# Side-chain replacements in a minibinder for adenosylhomocysteine nucleosidase

Target, adenosylhomocysteine nucleosidase from Bacteroidales: MTTELIINEHPDYIISSGVAGGIDDSLNIGDFVIANQVAYHDVWCGEGNLRGQVQGLPQRFCADSGLLTCARTLKVPDVSLHEGLICTGDQFLTTLEEDREVKRIYPDALACDMESAAVAQVCLHYAVPFLAIRAISDVVTPQCNHQQAYDNFWQDLKANSFSLIKRLLDNLQ

Starting design, a 72-residue minibinder: MKVTIPLKDLGIDSDDSVEFDEKDLSDNFDIDLVLVDKEEKKVIFLLVENGFEVTVIFSLDEITSHLLIKNN

The site combined a strand edge with neighbouring helices. The binder's third strand paired through its backbone with target Asp12, Tyr13, Ile15 and Ser17, while its two helices lay against a target helix bearing Phe162, Lys166 and Leu169. All structures and effects described here were computed, and none was measured. Each mutant was compared with the parent, meaning the best design up to that point, and every replacement was in the binder.

## 1. Positions 37 and 60

Asp37 to Lys with Leu60 to Tyr came out ahead in the prediction. On the pairing strand, Asp37 had sat near the like charge of target Asp12, whereas Lys37 formed a salt bridge and a backbone hydrogen bond with target Glu9. In the second helix, Tyr60 kept the contact with target Gln173 and added a hydrogen bond to the backbone of target Leu169. Either charge relief or the larger ring could explain the gain. This mutant became the parent.

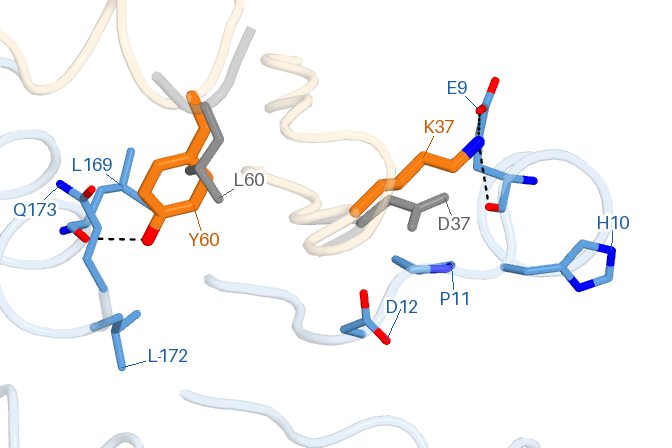
Asp37 to Lys and Leu60 to Tyr near target Glu9, Asp12, Leu169 and Gln173, with old side chains gray, new ones orange and target residues blue. Each close-up shows one of several predicted models, with close polar atoms joined by dashes; the text goes by what most predictions agree on, which may be fewer bonds.

## 2. Positions 22, 45 and 69

Glu22 to Phe, Phe45 to Ile and Ile69 to Leu were together predicted to be very harmful. Phe22, in the first helix, still touched target Phe162 but could not keep the salt bridge to target Lys166. The smaller Ile45 lost hold of target Ile165 and Leu169. Position 69 made no lasting contact either way, so the other two were likelier causes.

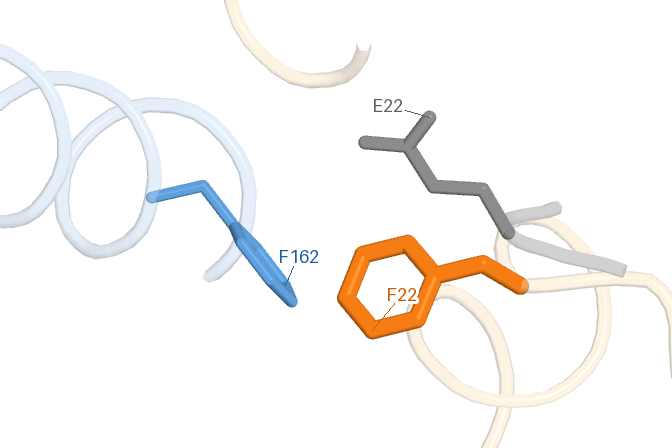
Glu22 to Phe beside target Phe162, with the old binder overlaid on the new pose.

## 3. Positions 26 and 35

The mutant carrying Ser26 to Gln and Leu35 to Phe fell far behind in the prediction. Ser26 had touched target Phe162, and Leu35 had nestled among target Leu5, Pro11 and Ile14. The binder adopted a different pose in which neither new residue held a contact. An aromatic ring may have been too bulky for the recess at position 35.

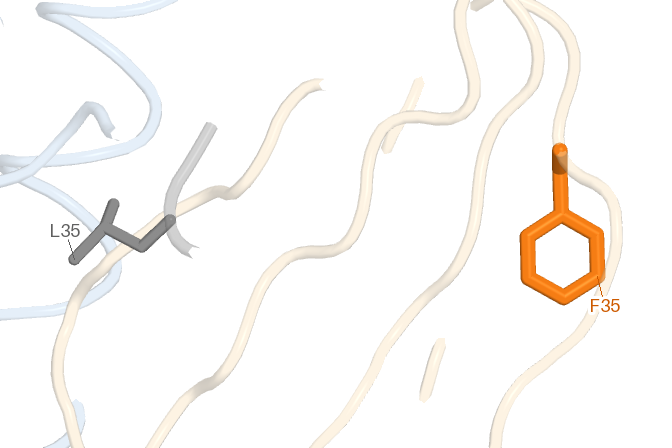
Leu35 to Phe, with the old binder overlaid on the new pose and no target residue near enough to draw.

## 4. Positions 34 and 38

Val34 to Met with Lys38 to His was predicted to do substantial harm. Val34 had paired with target Ile15 and touched target Leu169, and the backbone of Lys38 had bonded to target Asp12. The mutant could not be placed reliably. Losing a β-branched residue, which favors strands, may have disturbed the pairing.

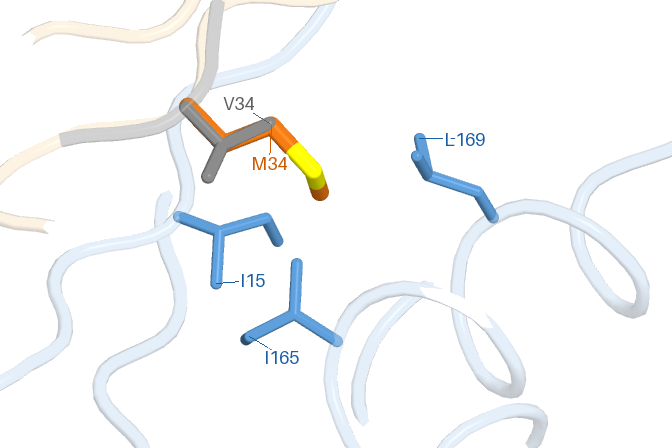
Val34 to Met near target Ile15, Ile165 and Leu169.

## 5. Positions 33, 34 and 35

Leu33 to Glu, Val34 to Glu and Leu35 to Glu left the design far behind in the prediction, with no dependable binding arrangement. These strand residues had covered largely nonpolar target side chains, including Leu5, Ile14, Val119 and Leu169. Burying a run of carboxylates there would probably be costly.

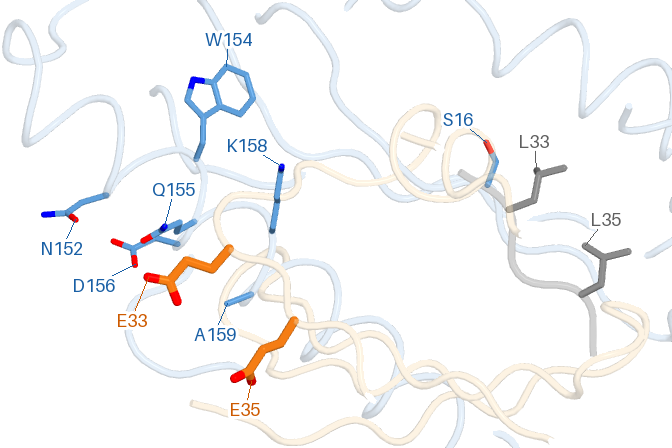
Leu33 to Glu and Leu35 to Glu, overlaid on the earlier pose, with target Ser16, Trp154 and Lys158 among the residues drawn.

## 6. Positions 26, 33 and 63

Ser26 to Gln, Leu33 to Gln and Ile63 to Val came out ahead in the prediction. Gln33 retained leucine's contacts with target Thr2, Ser16 and Val119 and added hydrogen bonds to target Ser16 and Glu115, suggesting that a neutral amide suited this partly polar spot. Gln26 reached target Ala159 as well as Phe162. Val63 only grazed the target helix, where Ile63 had rested on Phe162 and Lys166.

All three were carried forward as the new parent, their separate shares unknown. The presence of Gln26 here pointed to Phe35 as the problem in mutant 3.

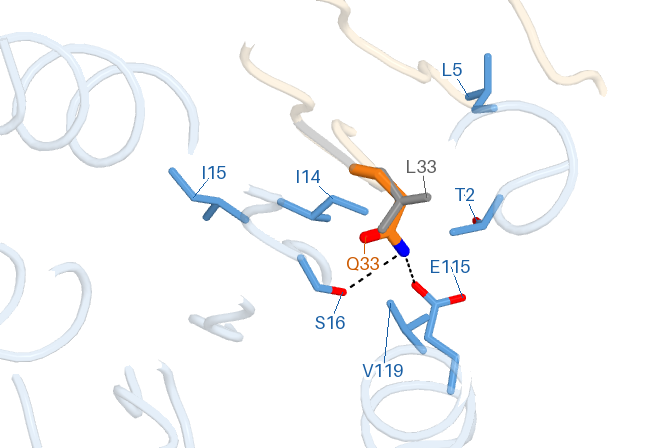
Leu33 to Gln among target Thr2, Ser16, Glu115 and Val119.

## 7. Positions 30, 55 and 67

A large setback was predicted for Asp30 to Ser, Thr55 to Val and Leu67 to Phe. Ser30 gave up the salt bridge to target Lys158, while position 55 remained at the margin of target Met1 and Leu5. Phe67 gained contact with target Phe162 and Lys166. The lost charge pair was a plausible cause, although binder Glu49 now paired with that lysine.

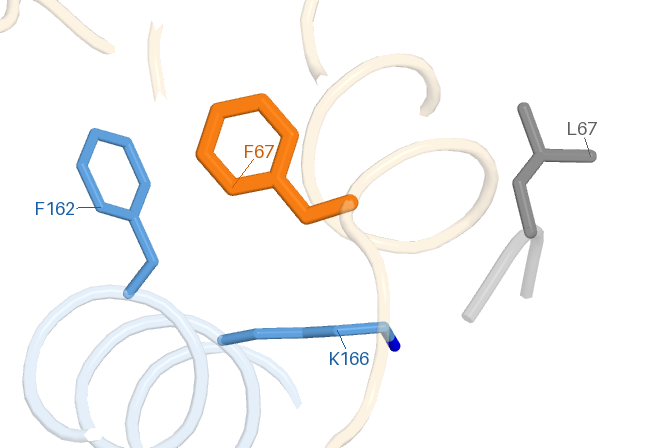
Leu67 to Phe near target Phe162 and Lys166, with the old binder overlaid on the new pose.

## 8. Positions 66 and 67

His66 to Asn with Leu67 to Phe was predicted to be harmless but no help, and the parent was retained. Neither loop position engaged the target consistently, before or after. Phe67 alone was therefore unlikely to account for mutant 7.

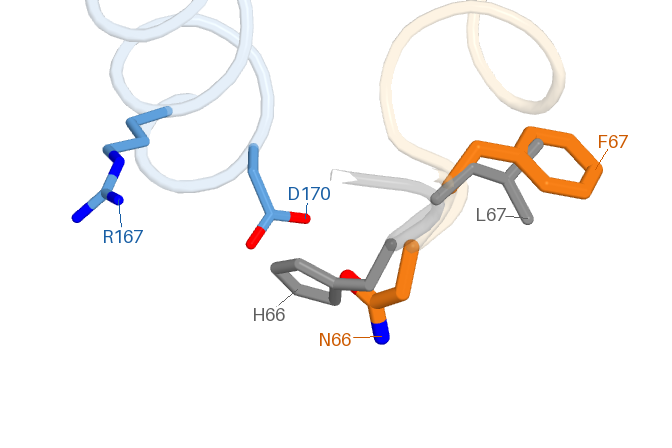
Leu67 to Phe and His66 to Asn, with target Arg167 and Asp170.

## 9. Positions 35 and 55

With Leu35 to Val and Thr55 to Val, the design came out far behind in the prediction. Val35 lost leucine's contacts with target Leu5, Pro11 and Ile14, and the pose shifted. Together with mutant 3, this suggested a recess sized for leucine. However, Val55, which merely brushed target Glu9, had also been in mutant 7 and could have contributed to both losses.

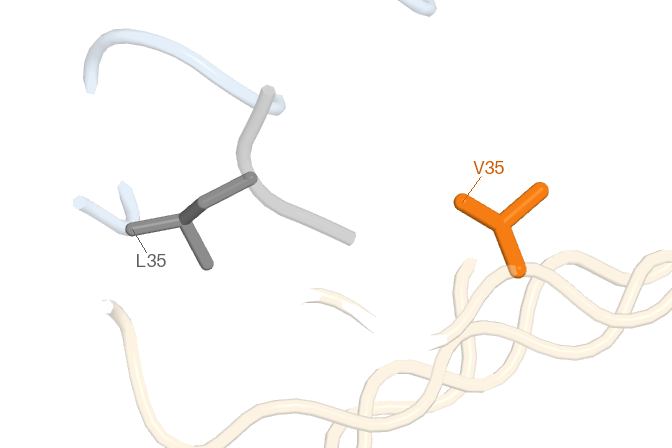
Leu35 to Val, with the old binder overlaid on the new pose and no target residue within drawing range.

## 10. Positions 1, 61 and 68

Met1 to Thr, Asp61 to Phe and Leu68 to Met proved very harmful in the prediction, which gave no trustworthy placement. Of the three, only binder Met1 had been in steady contact, against target Phe162. The contacts did not readily explain so large an effect.

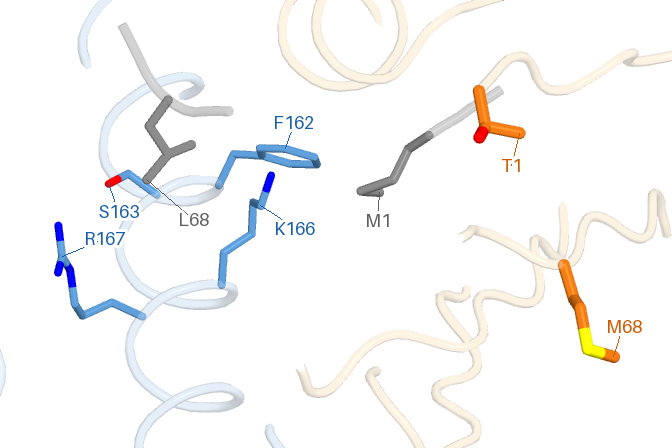
Leu68 to Met and Met1 to Thr, overlaid on the earlier pose, near target Phe162, Ser163, Lys166 and Arg167.

## 11. Positions 67 and 69

Leu67 to Phe with Ile69 to Leu came out about level with the parent in the prediction and was not kept. Both loop positions remained without stable target contacts. This supported attributing the loss in mutant 2 to position 22 or 45.

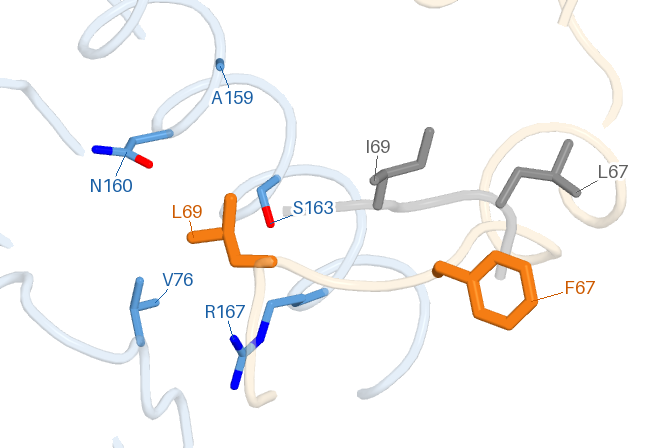
Leu67 to Phe and Ile69 to Leu, with target Val76, Asn160, Ser163 and Arg167.

## 12. Positions 26, 29 and 33

The combination of Gln26 to Asp, Phe29 to Gln and Gln33 to Ser was predicted to be highly harmful, and its position on the target was uncertain. Serine was probably too short to reproduce the contacts of Gln33, and aspartate would bring charge to target Ala159 and Phe162. Phe29 had only skimmed target Lys158, though it might have supported the binder's fold.

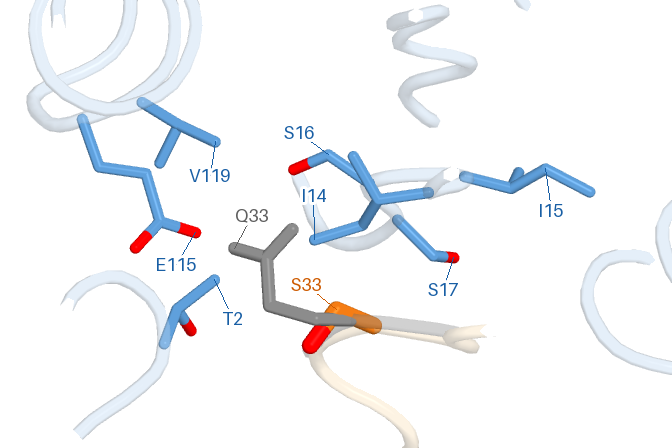
Gln33 to Ser near target Thr2, Ser16, Glu115 and Val119.

## 13. Positions 22, 32 and 60

Glu22 to Asp, Asp32 to Leu and Tyr60 to Phe put the mutant far behind in the prediction. Leu32 kept the backbone pairing with target Ser17 and removed a like charge near target Glu115. However, the shorter Asp22 lost target Phe162 and Lys166, and Phe60, lacking a hydroxyl, lost the hydrogen bonds to target Tyr13 and Leu169. These losses may have outweighed any charge relief.

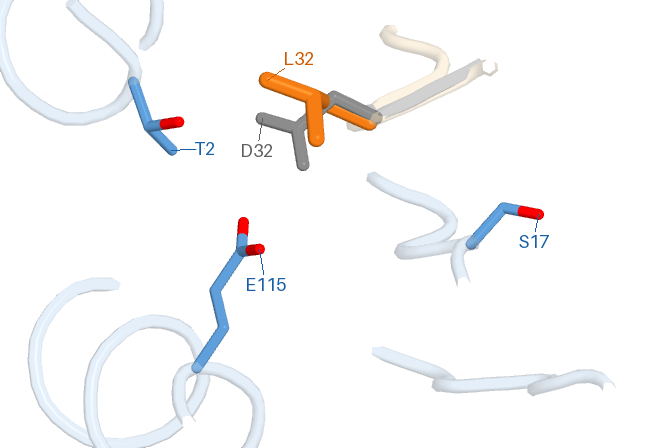
Asp32 to Leu near target Thr2, Ser17 and Glu115.

## 14. Positions 22, 34 and 64

The prediction placed Glu22 to Ile, Val34 to Trp and Thr64 to Glu far behind the parent. Trp34 preserved the strand pairing and spread across target Phe162, Ile165, Lys166 and Leu169. But Ile22 lost the salt bridge to target Lys166, and Glu64 traded threonine's hydrogen bond with target Gln173 for a like charge beside target Asp170. Broader contact at one position did not rescue the set.

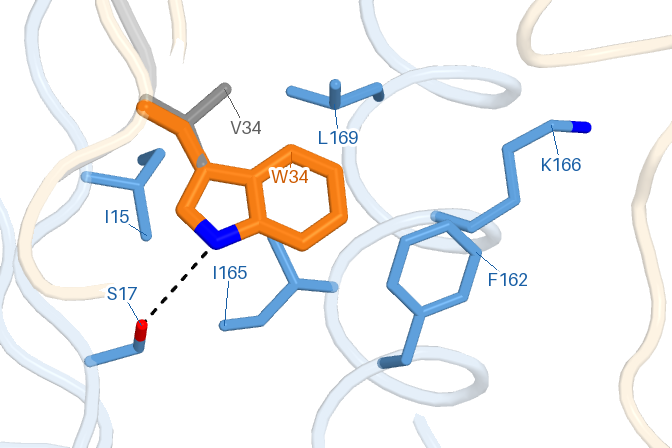
Val34 to Trp among target Ile15, Ser17, Phe162, Ile165, Lys166 and Leu169.

## 15. Positions 26 and 27

Gln26 to His with Asp27 to Glu was predicted to be severely harmful. In the first helix, His26 kept target Ala159 and Phe162 and also touched target Lys158. The backbone hydrogen bond at position 27 moved from target Lys158 to Gln155, and binder Asp30 lost its salt bridge. Disruption around Lys158 may have been responsible, though the contacts hardly explained the size of the loss.

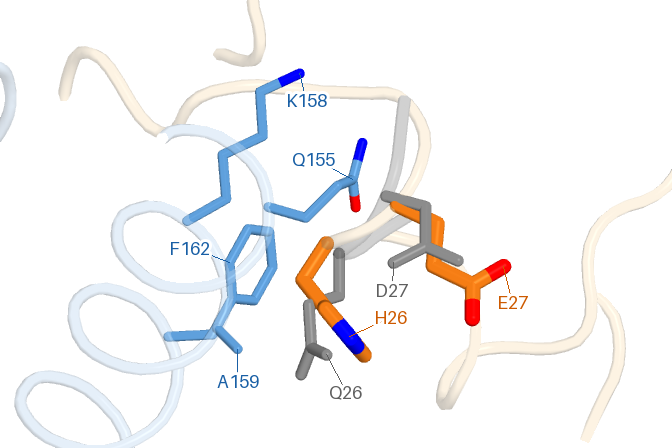
Gln26 to His and Asp27 to Glu near target Gln155, Lys158, Ala159 and Phe162.

## 16. Positions 22 and 34

Pairing Glu22 to Ile with Val34 to Thr came out far behind in the prediction. The binder settled in another pose, without the salt bridge from position 22 to target Lys166 or the pairing of position 34 with target Ile15. Threonine resembles valine in shape, but its hydroxyl may have been ill suited to nonpolar target Ile165.

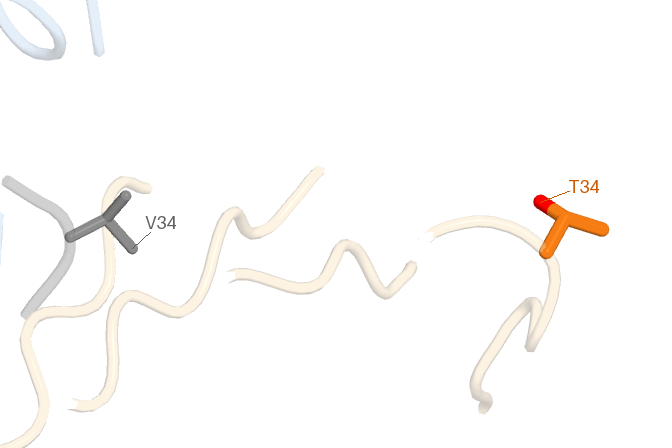
Val34 to Thr, with the old binder overlaid on the new pose and no target residue close enough to show.

## 17. Positions 29, 46 and 60

Considerable harm was predicted for Phe29 to Met, Leu46 to Val and Tyr60 to Lys, and no convincing complex emerged. Phe29 had been peripheral, but Leu46 had lain against target Met1 and Leu5, and Tyr60 had linked target Tyr13, Leu169 and Gln173. A shorter valine and a flexible, charged lysine were probably poor substitutes.

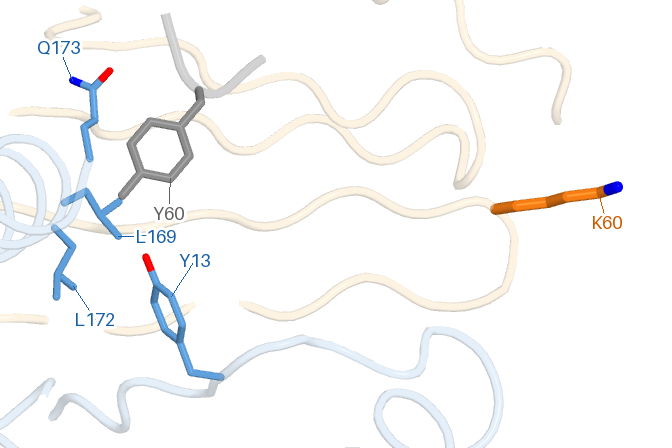
Tyr60 to Lys, overlaid on the earlier pose, near target Tyr13, Leu169, Leu172 and Gln173.

## 18. Positions 43 and 64

Val43 to Tyr with Thr64 to Val ended far behind in the prediction. Tyr43 turned a marginal contact with target Leu169 into a firm one and hydrogen-bonded to target Gln173. Val64 lost threonine's bond to that glutamine and its contacts with target Leu169 and Asp170. The missing hydroxyl, or crowding by the new ring, may have unseated the second helix.

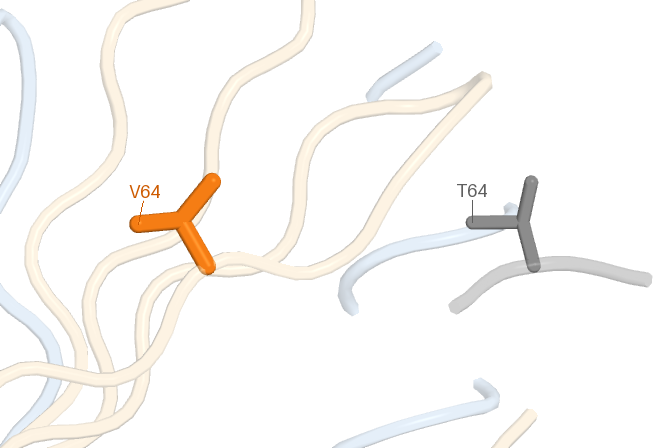
Thr64 to Val, with the old binder overlaid on the new pose and no target residue near enough to appear.

## The resulting design

Mutant 6 was the best overall: MKVTIPLKDLGIDSDDSVEFDEKDLQDNFDIDQVLVKKEEKKVIFLLVENGFEVTVIFSYDEVTSHLLIKNN

It carried Ser26 to Gln, Leu33 to Gln, Asp37 to Lys, Leu60 to Tyr and Ile63 to Val. It came out far ahead of the starting design in the prediction, with a confidently modelled interface.

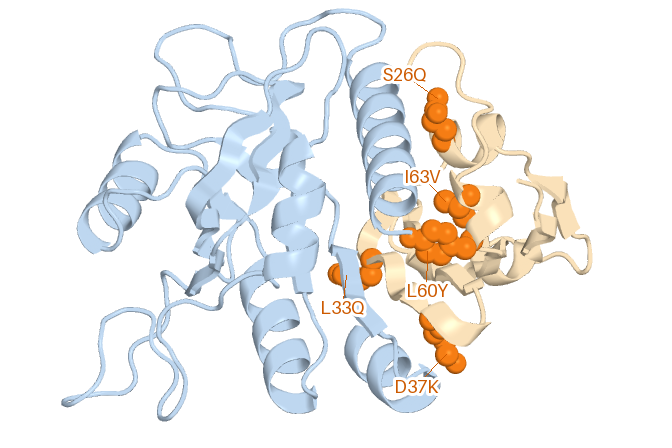
The final complex, with the target pale blue, the binder pale orange and side chains that differ from the start as orange spheres.

## What the predictions favored

Because replacements always came in groups, preferences at single positions remained inferences. The predictions favored a binder strand, residues 32 to 38, paired with the target edge from Asp12 to Ser17. Along it they favored a neutral amide at 33 for target Ser16 and Glu115, valine at 34, leucine at 35 for the nonpolar recess, and a positive charge at 37 for target Glu9.

Against the target helix, they favored Glu22 and Asp30 opposite target Lys166 and Lys158, and Gln26 over target Ala159 and Phe162. Tyr60 and Thr64 supplied hydroxyl-bearing side chains around target Leu169 and Gln173. Binder loop positions 66, 67 and 69 tolerated the changes tried, without gain.

The changes to avoid, by these predictions, were acids in the strand's nonpolar contacts, departures from Val34 or Leu35, and loss of the flanking salt bridges or hydroxyls, even when accompanied by larger side chains that touched more of the target.